Researcher: The target is a WYL domain-containing protein from Methylococcales, with this sequence: MELTDYIASNRAVAEAVCQRLAHEIDKLGLSATVTYPQYEGSSFELIKDPYTGQQNLCCYWFDQHKRHRLGRLQFNSDGSFYAEYDVSQPHPTKKKWFIESVTAWGQADNMKAEAKLLPMAQ

The starting minibinder is: NEEEREIREMLTIIIEILRDIIKRLRRIIRTMEARGNPKDAKMLEELKEILDELMELLEEFADALDEL

Here is the predicted structure of the unmutated complex.
Amino acid sequence: MELTDYIASNRAVAEAVCQRLAHEIDKLGLSATVTYPQYEGSSFELIKDPYTGQQNLCCYWFDQHKRHRLGRLQFNSDGSFYAEYDVSQPHPTKKKWFIESVTAWGQADNMKAEAKLLPMAQ
Amino acid sequence: NEEEREIREMLTIIIEILRDIIKRLRRIIRTMEARGNPKDAKMLEELKEILDELMELLEEFADALDEL
């Protein structure tokens, strides 16, 4: 099975994950400088599960200059997935930034999501 | 002063390493949760406690950097 086949076969779930991540980002009420994860335009690779030997799709998101990875969506051998996406925002009272790390994980029919603050050095 | 600059550099490195470890551990935890194997329940609980401790440590180092 070729990479393009994995991209096609996982599209429906991946788009649902991206929609869920975008929803959680919107709930944060951040300023208008946020980019959203989109399945189209992602960087793709196949990662081999070291225990089963099965190849699984991994998608990466980068900032507009492609210097920093903003997030990833990893499919697992059992049909589950894990996704994370970083959103930088200003600290409410200090002159620095911190990251809201938005995650989504689970199965296609039972997806969970969470946003959590991760301090950064800037 | 130069001593303060060296401490800032050290804290910056520590913070970035902790962030990387936290993200990796969180990915492992979420993957285990997604699989839902009941045999993993105790290990999962222990990993979550470790994640919480690392998060607290990260906040302490970030606060220390802010105070310099």

Modeller: All structures and binding outcomes here are computer predictions, not measurements.

Researcher: The first round makes R27K, E33L and R35V in the binder's first helix. What do they replace?

Modeller: Arg27 lies against the target's Tyr82 and the like-charged Arg72, Glu33 hydrogen-bonds to its Trp105, and Arg35 grazes its Asp78. The trio is predicted to impair binding severely, leaving the starting design as the reference. No reliable pose emerges, but leucine cannot supply the glutamate's hydrogen bond, which may contribute.

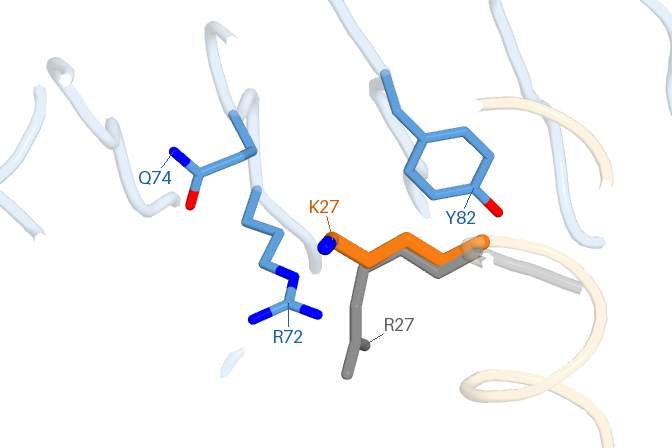
R27K is shown near the target's Arg72 and Tyr82, with the old side chain gray, the new one orange and target residues blue. In every panel, a dashed line is a polar contact in that particular model; the description keeps to bonds found in a majority of the models.

Researcher: What about R19M, K23Y and R26Y, further back along that helix?

Modeller: Arg19 rests on the target's Met120, and Lys23 pairs with its Asp86 and touches Leu118. Arg26 pairs with target Glu84, hydrogen-bonds to Tyr82 and Ser101, and touches Thr103. The change is predicted to impair binding greatly. The binder cannot be placed with confidence, perhaps because both salt bridges are removed at once.

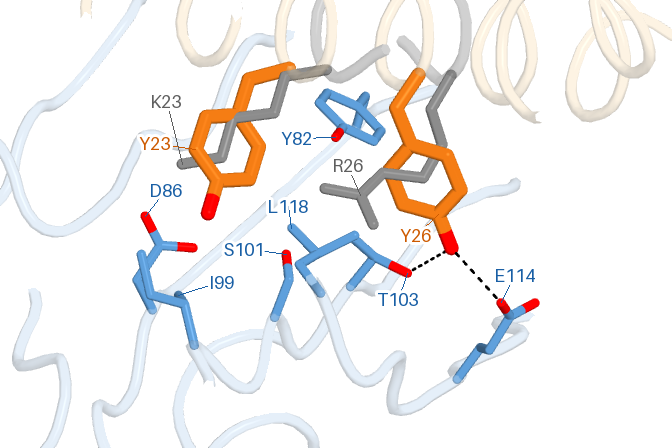
R26Y and K23Y appear with the target's Tyr82, Asp86, Ser101 and Leu118.

Researcher: And A34Y with D66N, one in each helix?

Modeller: Ala34 sits against the target's Gly106 and makes a backbone hydrogen bond with Gln107, while Asp66 touches target Lys96. Together they are predicted to impair binding. The pose is uncertain, though tyrosine may be too bulky so near the target's backbone, and asparagine gives up a charge that complements lysine.

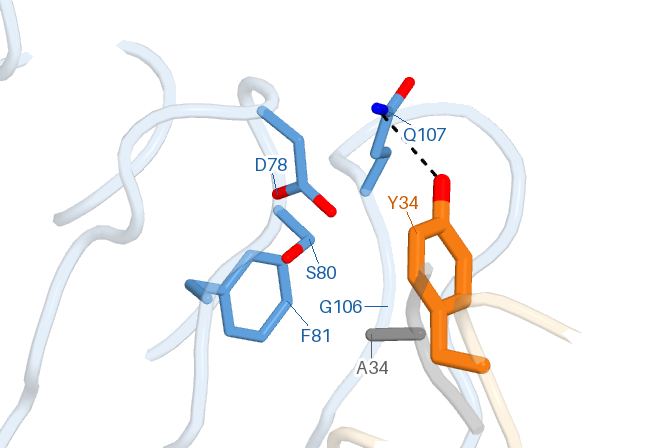
A34Y is drawn beside the target's Gly106 and Gln107.

Researcher: How do the aromatic substitutions R27W and L58F fare?

Modeller: Arg27 meets the target's Arg72 and Tyr82, and Leu58, in the second helix, leans on its Pro119. This pair is predicted to impair binding, with no dependable pose. Either ring might need more room than is available.

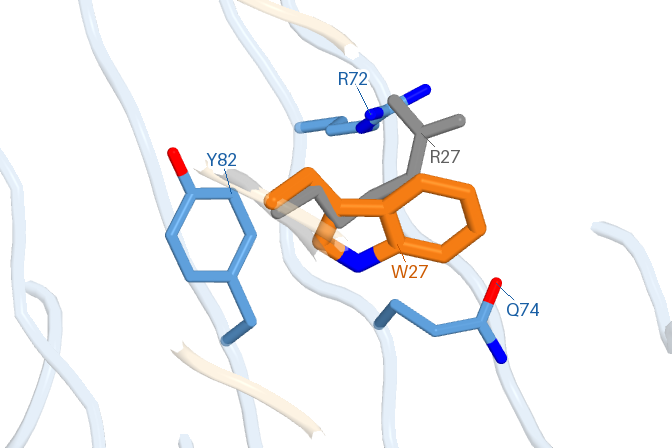
R27W is shown with the target's Arg72, Gln74 and Tyr82.

Researcher: Suppose R27M is combined with R30V.

Modeller: Besides Arg27's contacts, this alters Arg30, which lies across the target's Tyr82 and Trp105 and forms a salt bridge with Glu114. The combination is predicted to impair binding. There is no trustworthy structure, but valine has neither the reach nor the polar end to engage that glutamate.

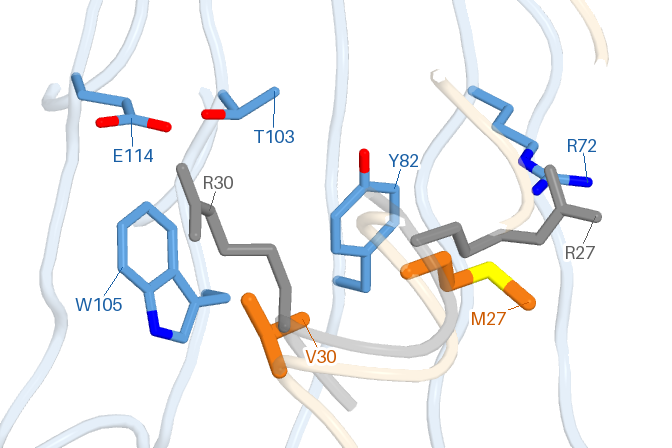
R30V and R27M appear among the target's Arg72, Tyr82, Trp105 and Glu114.

Researcher: What happens with E16D, E33A and D66Q?

Modeller: Glu16, in the first helix, only brushes the target's Ala121. Glu33 bonds to target Trp105, and Asp66 touches Lys96. These substitutions are predicted to impair binding sharply. The model settles on no clear pose, and losing the acids at 33 and 66, toward opposite ends of the interface, is a possible cause.

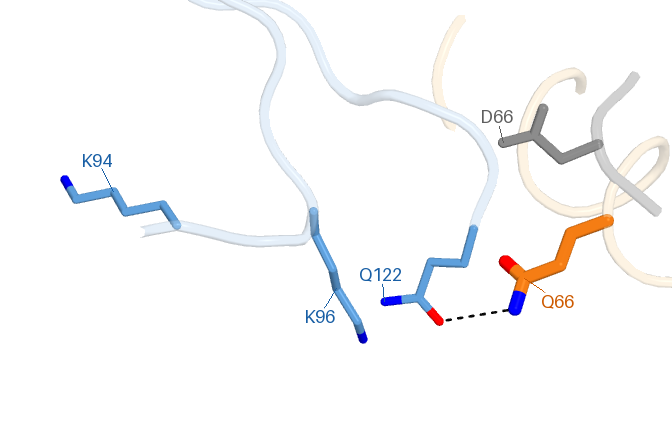
D66Q is drawn near the target's Lys94 and Lys96.

Researcher: Then R26E with R27A?

Modeller: Arg26 engages the target's Tyr82, Glu84, Ser101 and Thr103, while Arg27 sits by its Arg72 and Tyr82. The pair is predicted to improve binding and becomes the reference. Ala27 keeps the Tyr82 contact, and Glu26 hydrogen-bonds to Thr103, although it lies near the target's negative Glu114. Binder Lys23 gains a hydrogen bond to target Ser101, while binder Arg30 comes near the like-charged Lys116.

A small residue at 27 plausibly relieves both repulsion and crowding near Arg72, which would fit the lysine, tryptophan and methionine results. Neither substitution is tested alone, however.

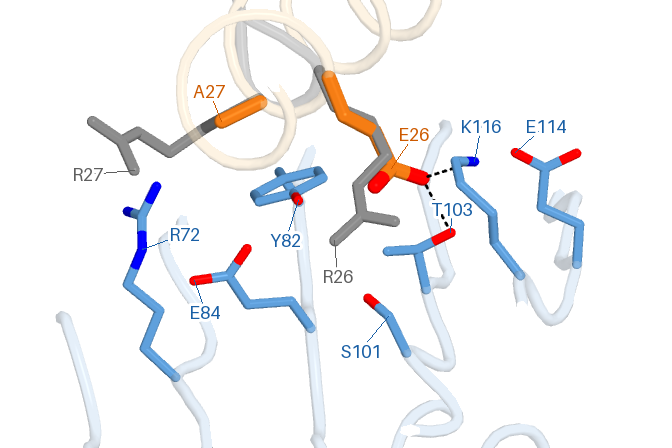
R26E and R27A are shown with the target's Arg72, Tyr82, Thr103 and Glu114.

Researcher: On that reference, what do E33L and R35W do?

Modeller: Glu33 still bonds to the target's Trp105, and Arg35 now forms a salt bridge with its Asp78. Replacing them is predicted to impair binding heavily. No convincing pose results, and the likely difficulty is that hydrophobic side chains reproduce neither polar link.

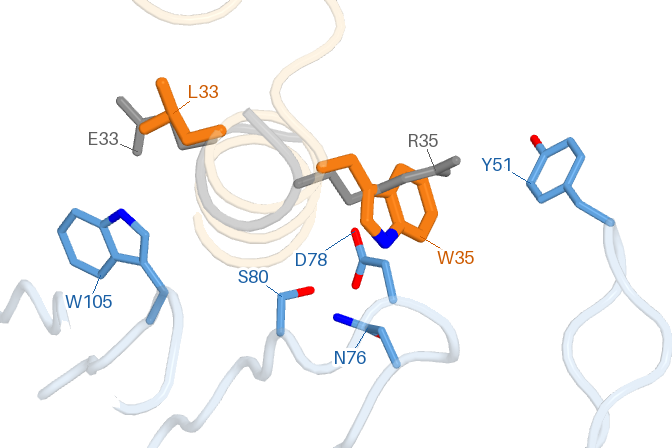
R35W and E33L are overlaid on the reference's pose, near the target's Asp78 and Trp105.

Researcher: How about E26M and E33A?

Modeller: Glu26 hydrogen-bonds to the target's Thr103 near Glu114, and Glu33 to its Trp105. Here the change is predicted to impair binding by a wide margin. Met26 rests on target Lys116, while Ala33 makes no lasting contact. Binder Arg30 picks up Thr103, but binder Lys23 loses Ser101 and binder Asp66 loses a salt bridge with target Lys94. The added hydrophobic contact apparently cannot offset the missing polar ones.

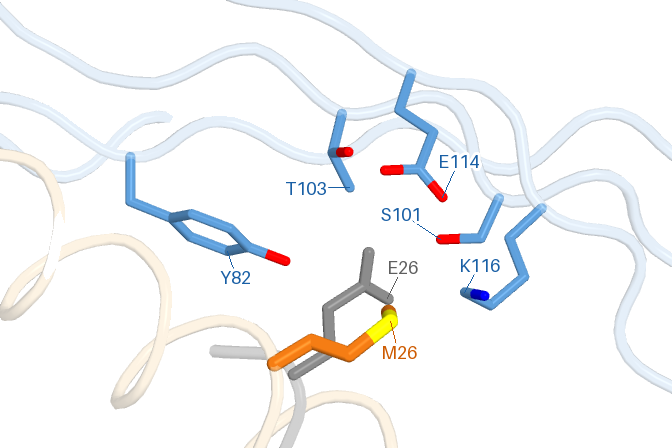
E26M appears with the target's Thr103, Glu114 and Lys116.

Researcher: And E26K, E33Y and D63N?

Modeller: The glutamates bond to the target's Thr103 and Trp105 respectively, while Asp63, in the second helix, has no stable partner. This set is predicted to impair binding greatly, and the pose is unresolved. Lysine might seem suited to target Glu114, but with Glu33 replaced too, its own effect is hidden.

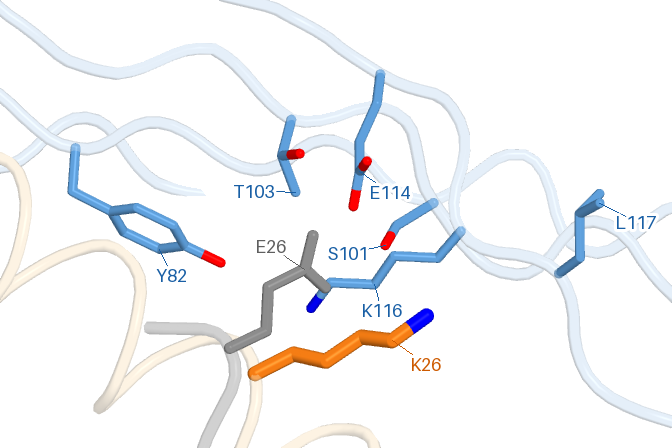
E26K is drawn among the target's Thr103, Glu114 and Lys116.

Researcher: What comes of R30Y, A34Y and R35V?

Modeller: Arg30 spans the target's Tyr82, Trp105 and Glu114, near Lys116. Ala34 meets its Gly106 and Gln107, and Arg35 pairs with its Asp78. Collectively, the substitutions are predicted to impair binding severely. Without a credible pose, I can only suggest that removing two salt bridges and enlarging position 34 disrupts this end of the helix.

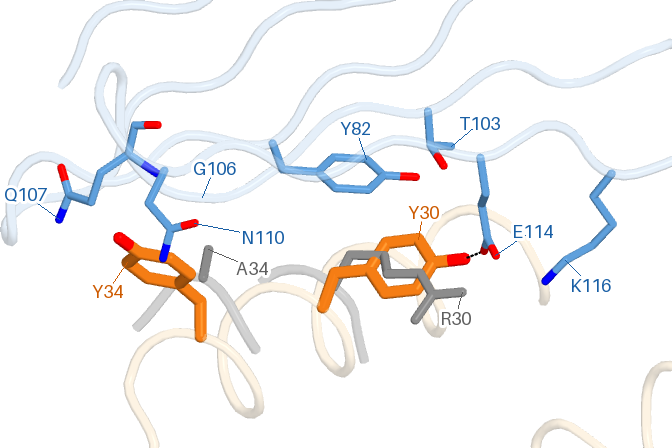
R30Y and A34Y are shown near the target's Tyr82, Gly106, Gln107 and Glu114.

Researcher: What about E16N, with L51F and E59W in the second helix?

Modeller: Glu16 has no consistent contact, while Leu51 and Glu59 merely skim the target's Lys116 and Pro119 respectively. The three are predicted to improve binding greatly, and all carry forward into the new reference.

Trp59 lies over target Leu117, Leu118 and Pro119, Phe51 rests on Lys116, and Asn16 grazes Ala121. Binder Arg19, Lys23 and Asp66 lose their links to target Met120, Ser101 and Lys94 respectively. Covering a hydrophobic stretch of strand with a broad ring is a plausible source of the gain, though tryptophan's share is not isolated.

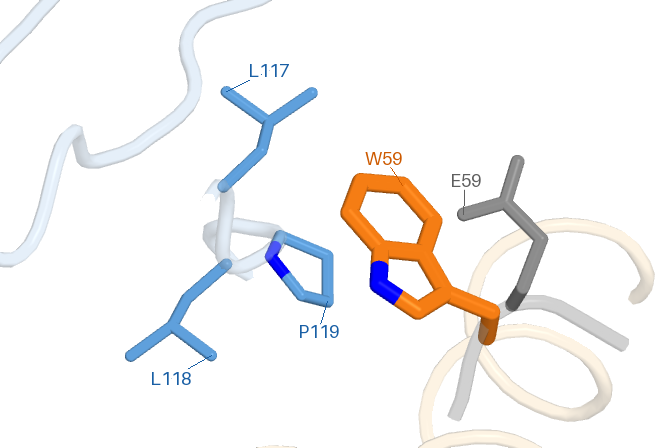
E59W appears beside the target's Leu117, Leu118 and Pro119.

Researcher: Next, R8E, R19A and R30Q in the first helix?

Modeller: Arg8 has no regular partner. Arg19 now lies on the target's Ile99 and Leu118 and hydrogen-bonds to the Pro119 backbone, and Arg30 keeps its Tyr82, Trp105 and Glu114 contacts. The round is predicted to impair binding markedly.

The binder shifts. Ala19 touches only target Met120, Glu8 stays unengaged, and binder Glu26 and Phe51 both lose target Lys116. Gln30 hydrogen-bonds to Thr103 and Glu114 while still touching both aromatic rings, so the loss of Arg19's reach is a reasonable suspect.

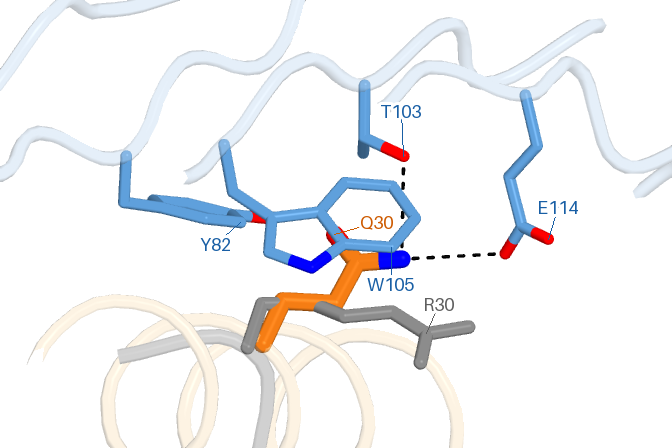
R30Q is drawn with the target's Tyr82, Thr103, Trp105 and Glu114.

Researcher: How do R30N, T31Y and A34L compare?

Modeller: Arg30 contacts the target's Tyr82, Trp105 and Glu114, Thr31 lightly touches its Asn76 and Tyr82, and Ala34 meets its Gly106 and Gln107. This combination is predicted to impair binding.

Tyr31 hydrogen-bonds to target Asp49 and reaches Pro50, Tyr51 and Asn76. However, Asn30 no longer engages Glu114, Leu34 lacks the Gln107 backbone bond, and binder Glu33 loses Trp105. The new contacts seem not to make up for those displaced.

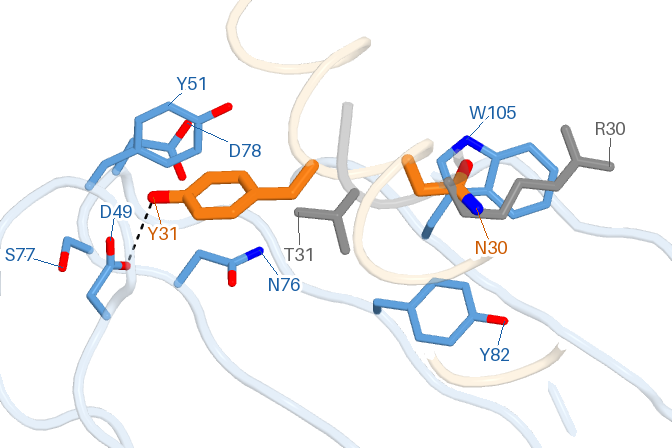
T31Y and R30N are shown with the target's Asp49, Tyr51, Tyr82 and Trp105.

Researcher: And T12V, E33T and R35Y?

Modeller: Thr12, early in the first helix, touches the target's Ala121. Glu33 bonds to its Trp105, and Arg35 pairs with its Asp78. These are predicted to impair binding strongly, with no secure pose. Threonine is polar but may be too short to stand in for Glu33, and tyrosine cannot form Arg35's salt bridge.

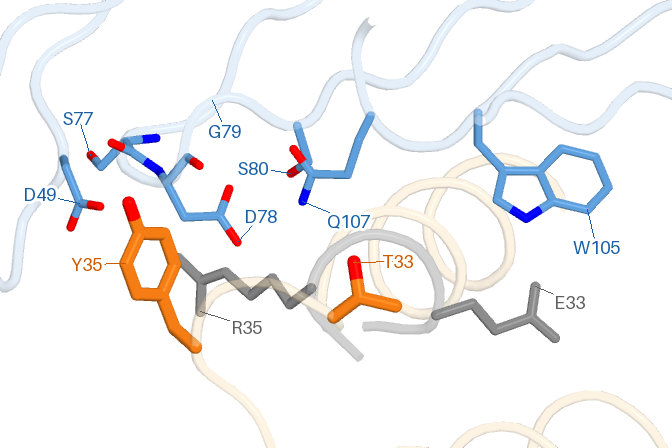
R35Y and E33T are superimposed on the reference's pose, by the target's Asp78 and Trp105.

Researcher: What do E26R, R30H and A62S give?

Modeller: Glu26 bonds to the target's Thr103 and pairs with Lys116, but sits near Glu114. Arg30 contacts target Tyr82, Trp105 and Glu114, close to Lys116. Ala62, in the second helix, touches target Pro119. The set is predicted to improve binding and becomes the reference.

Arg26 forms a salt bridge with Glu114 and hydrogen-bonds to Ser101 and Thr103. His30 lies against both aromatic rings and bonds to Thr103 and Glu114. Ser62 keeps Pro119 and adds a hydrogen bond to target Lys96, although binder Phe51 loses Lys116. Positions 26 and 30 probably work as a pair, keeping a positive partner for Glu114 while shedding both like-charge contacts.

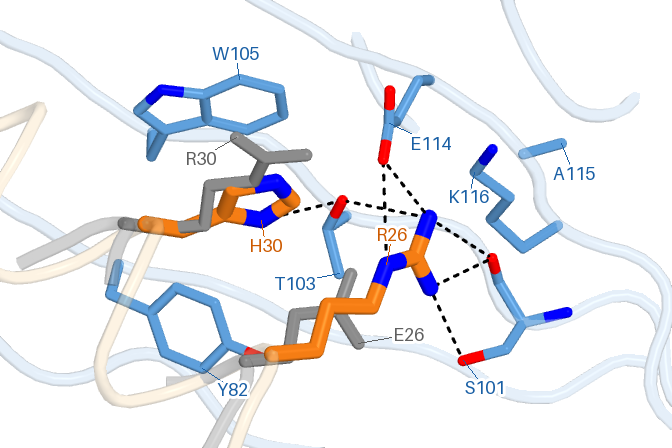
E26R and R30H appear among the target's Tyr82, Ser101, Thr103, Trp105 and Glu114.

Researcher: Which design is best overall?

Modeller: This last one, whose confidently modelled interface is predicted to improve binding greatly over the start. It carries E16N, R27A, R30H, L51F, E59W and A62S, with arginine restored at 26: NEEEREIREMLTIIINILRDIIKRLRAIIHTMEARGNPKDAKMLEELKEIFDELMELLWEFSDALDEL

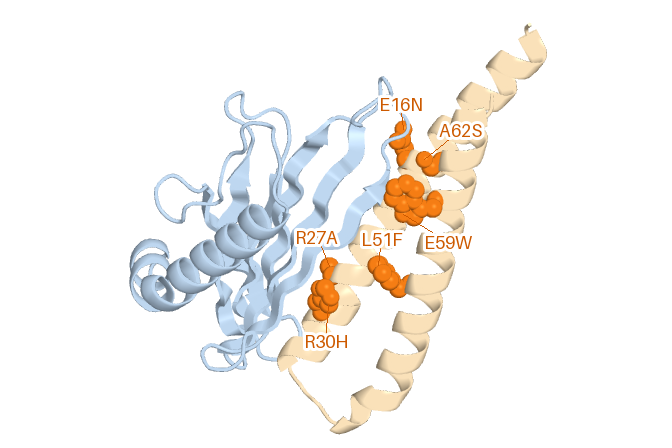
The final complex shows the target in pale blue and the binder in pale orange, with side chains that differ from the start as orange spheres.

Researcher: So what does this target want from a binder?

Modeller: The predictions favor a largely polar first helix laid across the target's strands. That means a long Arg19 reaching the Pro119 backbone, Lys23 pairing with Asp86, and Arg26 with His30 engaging Thr103 and Glu114. They favor small residues at binder positions 27 and 34, against target Tyr82 and Gly106, and Glu33 for the hydrogen bond to Trp105.

In the second helix, they favor hydrophobic Met55, Leu58 and Trp59 over the target's Leu117 to Pro119, with Ser62 and acidic Asp66 meeting its Lys96.

They disfavor positive charge or bulk beside target Arg72, large side chains at binder position 34, and trading binder Glu33 or Arg35 for uncharged residues. Because every round combines substitutions, each preference for a single position remains an inference.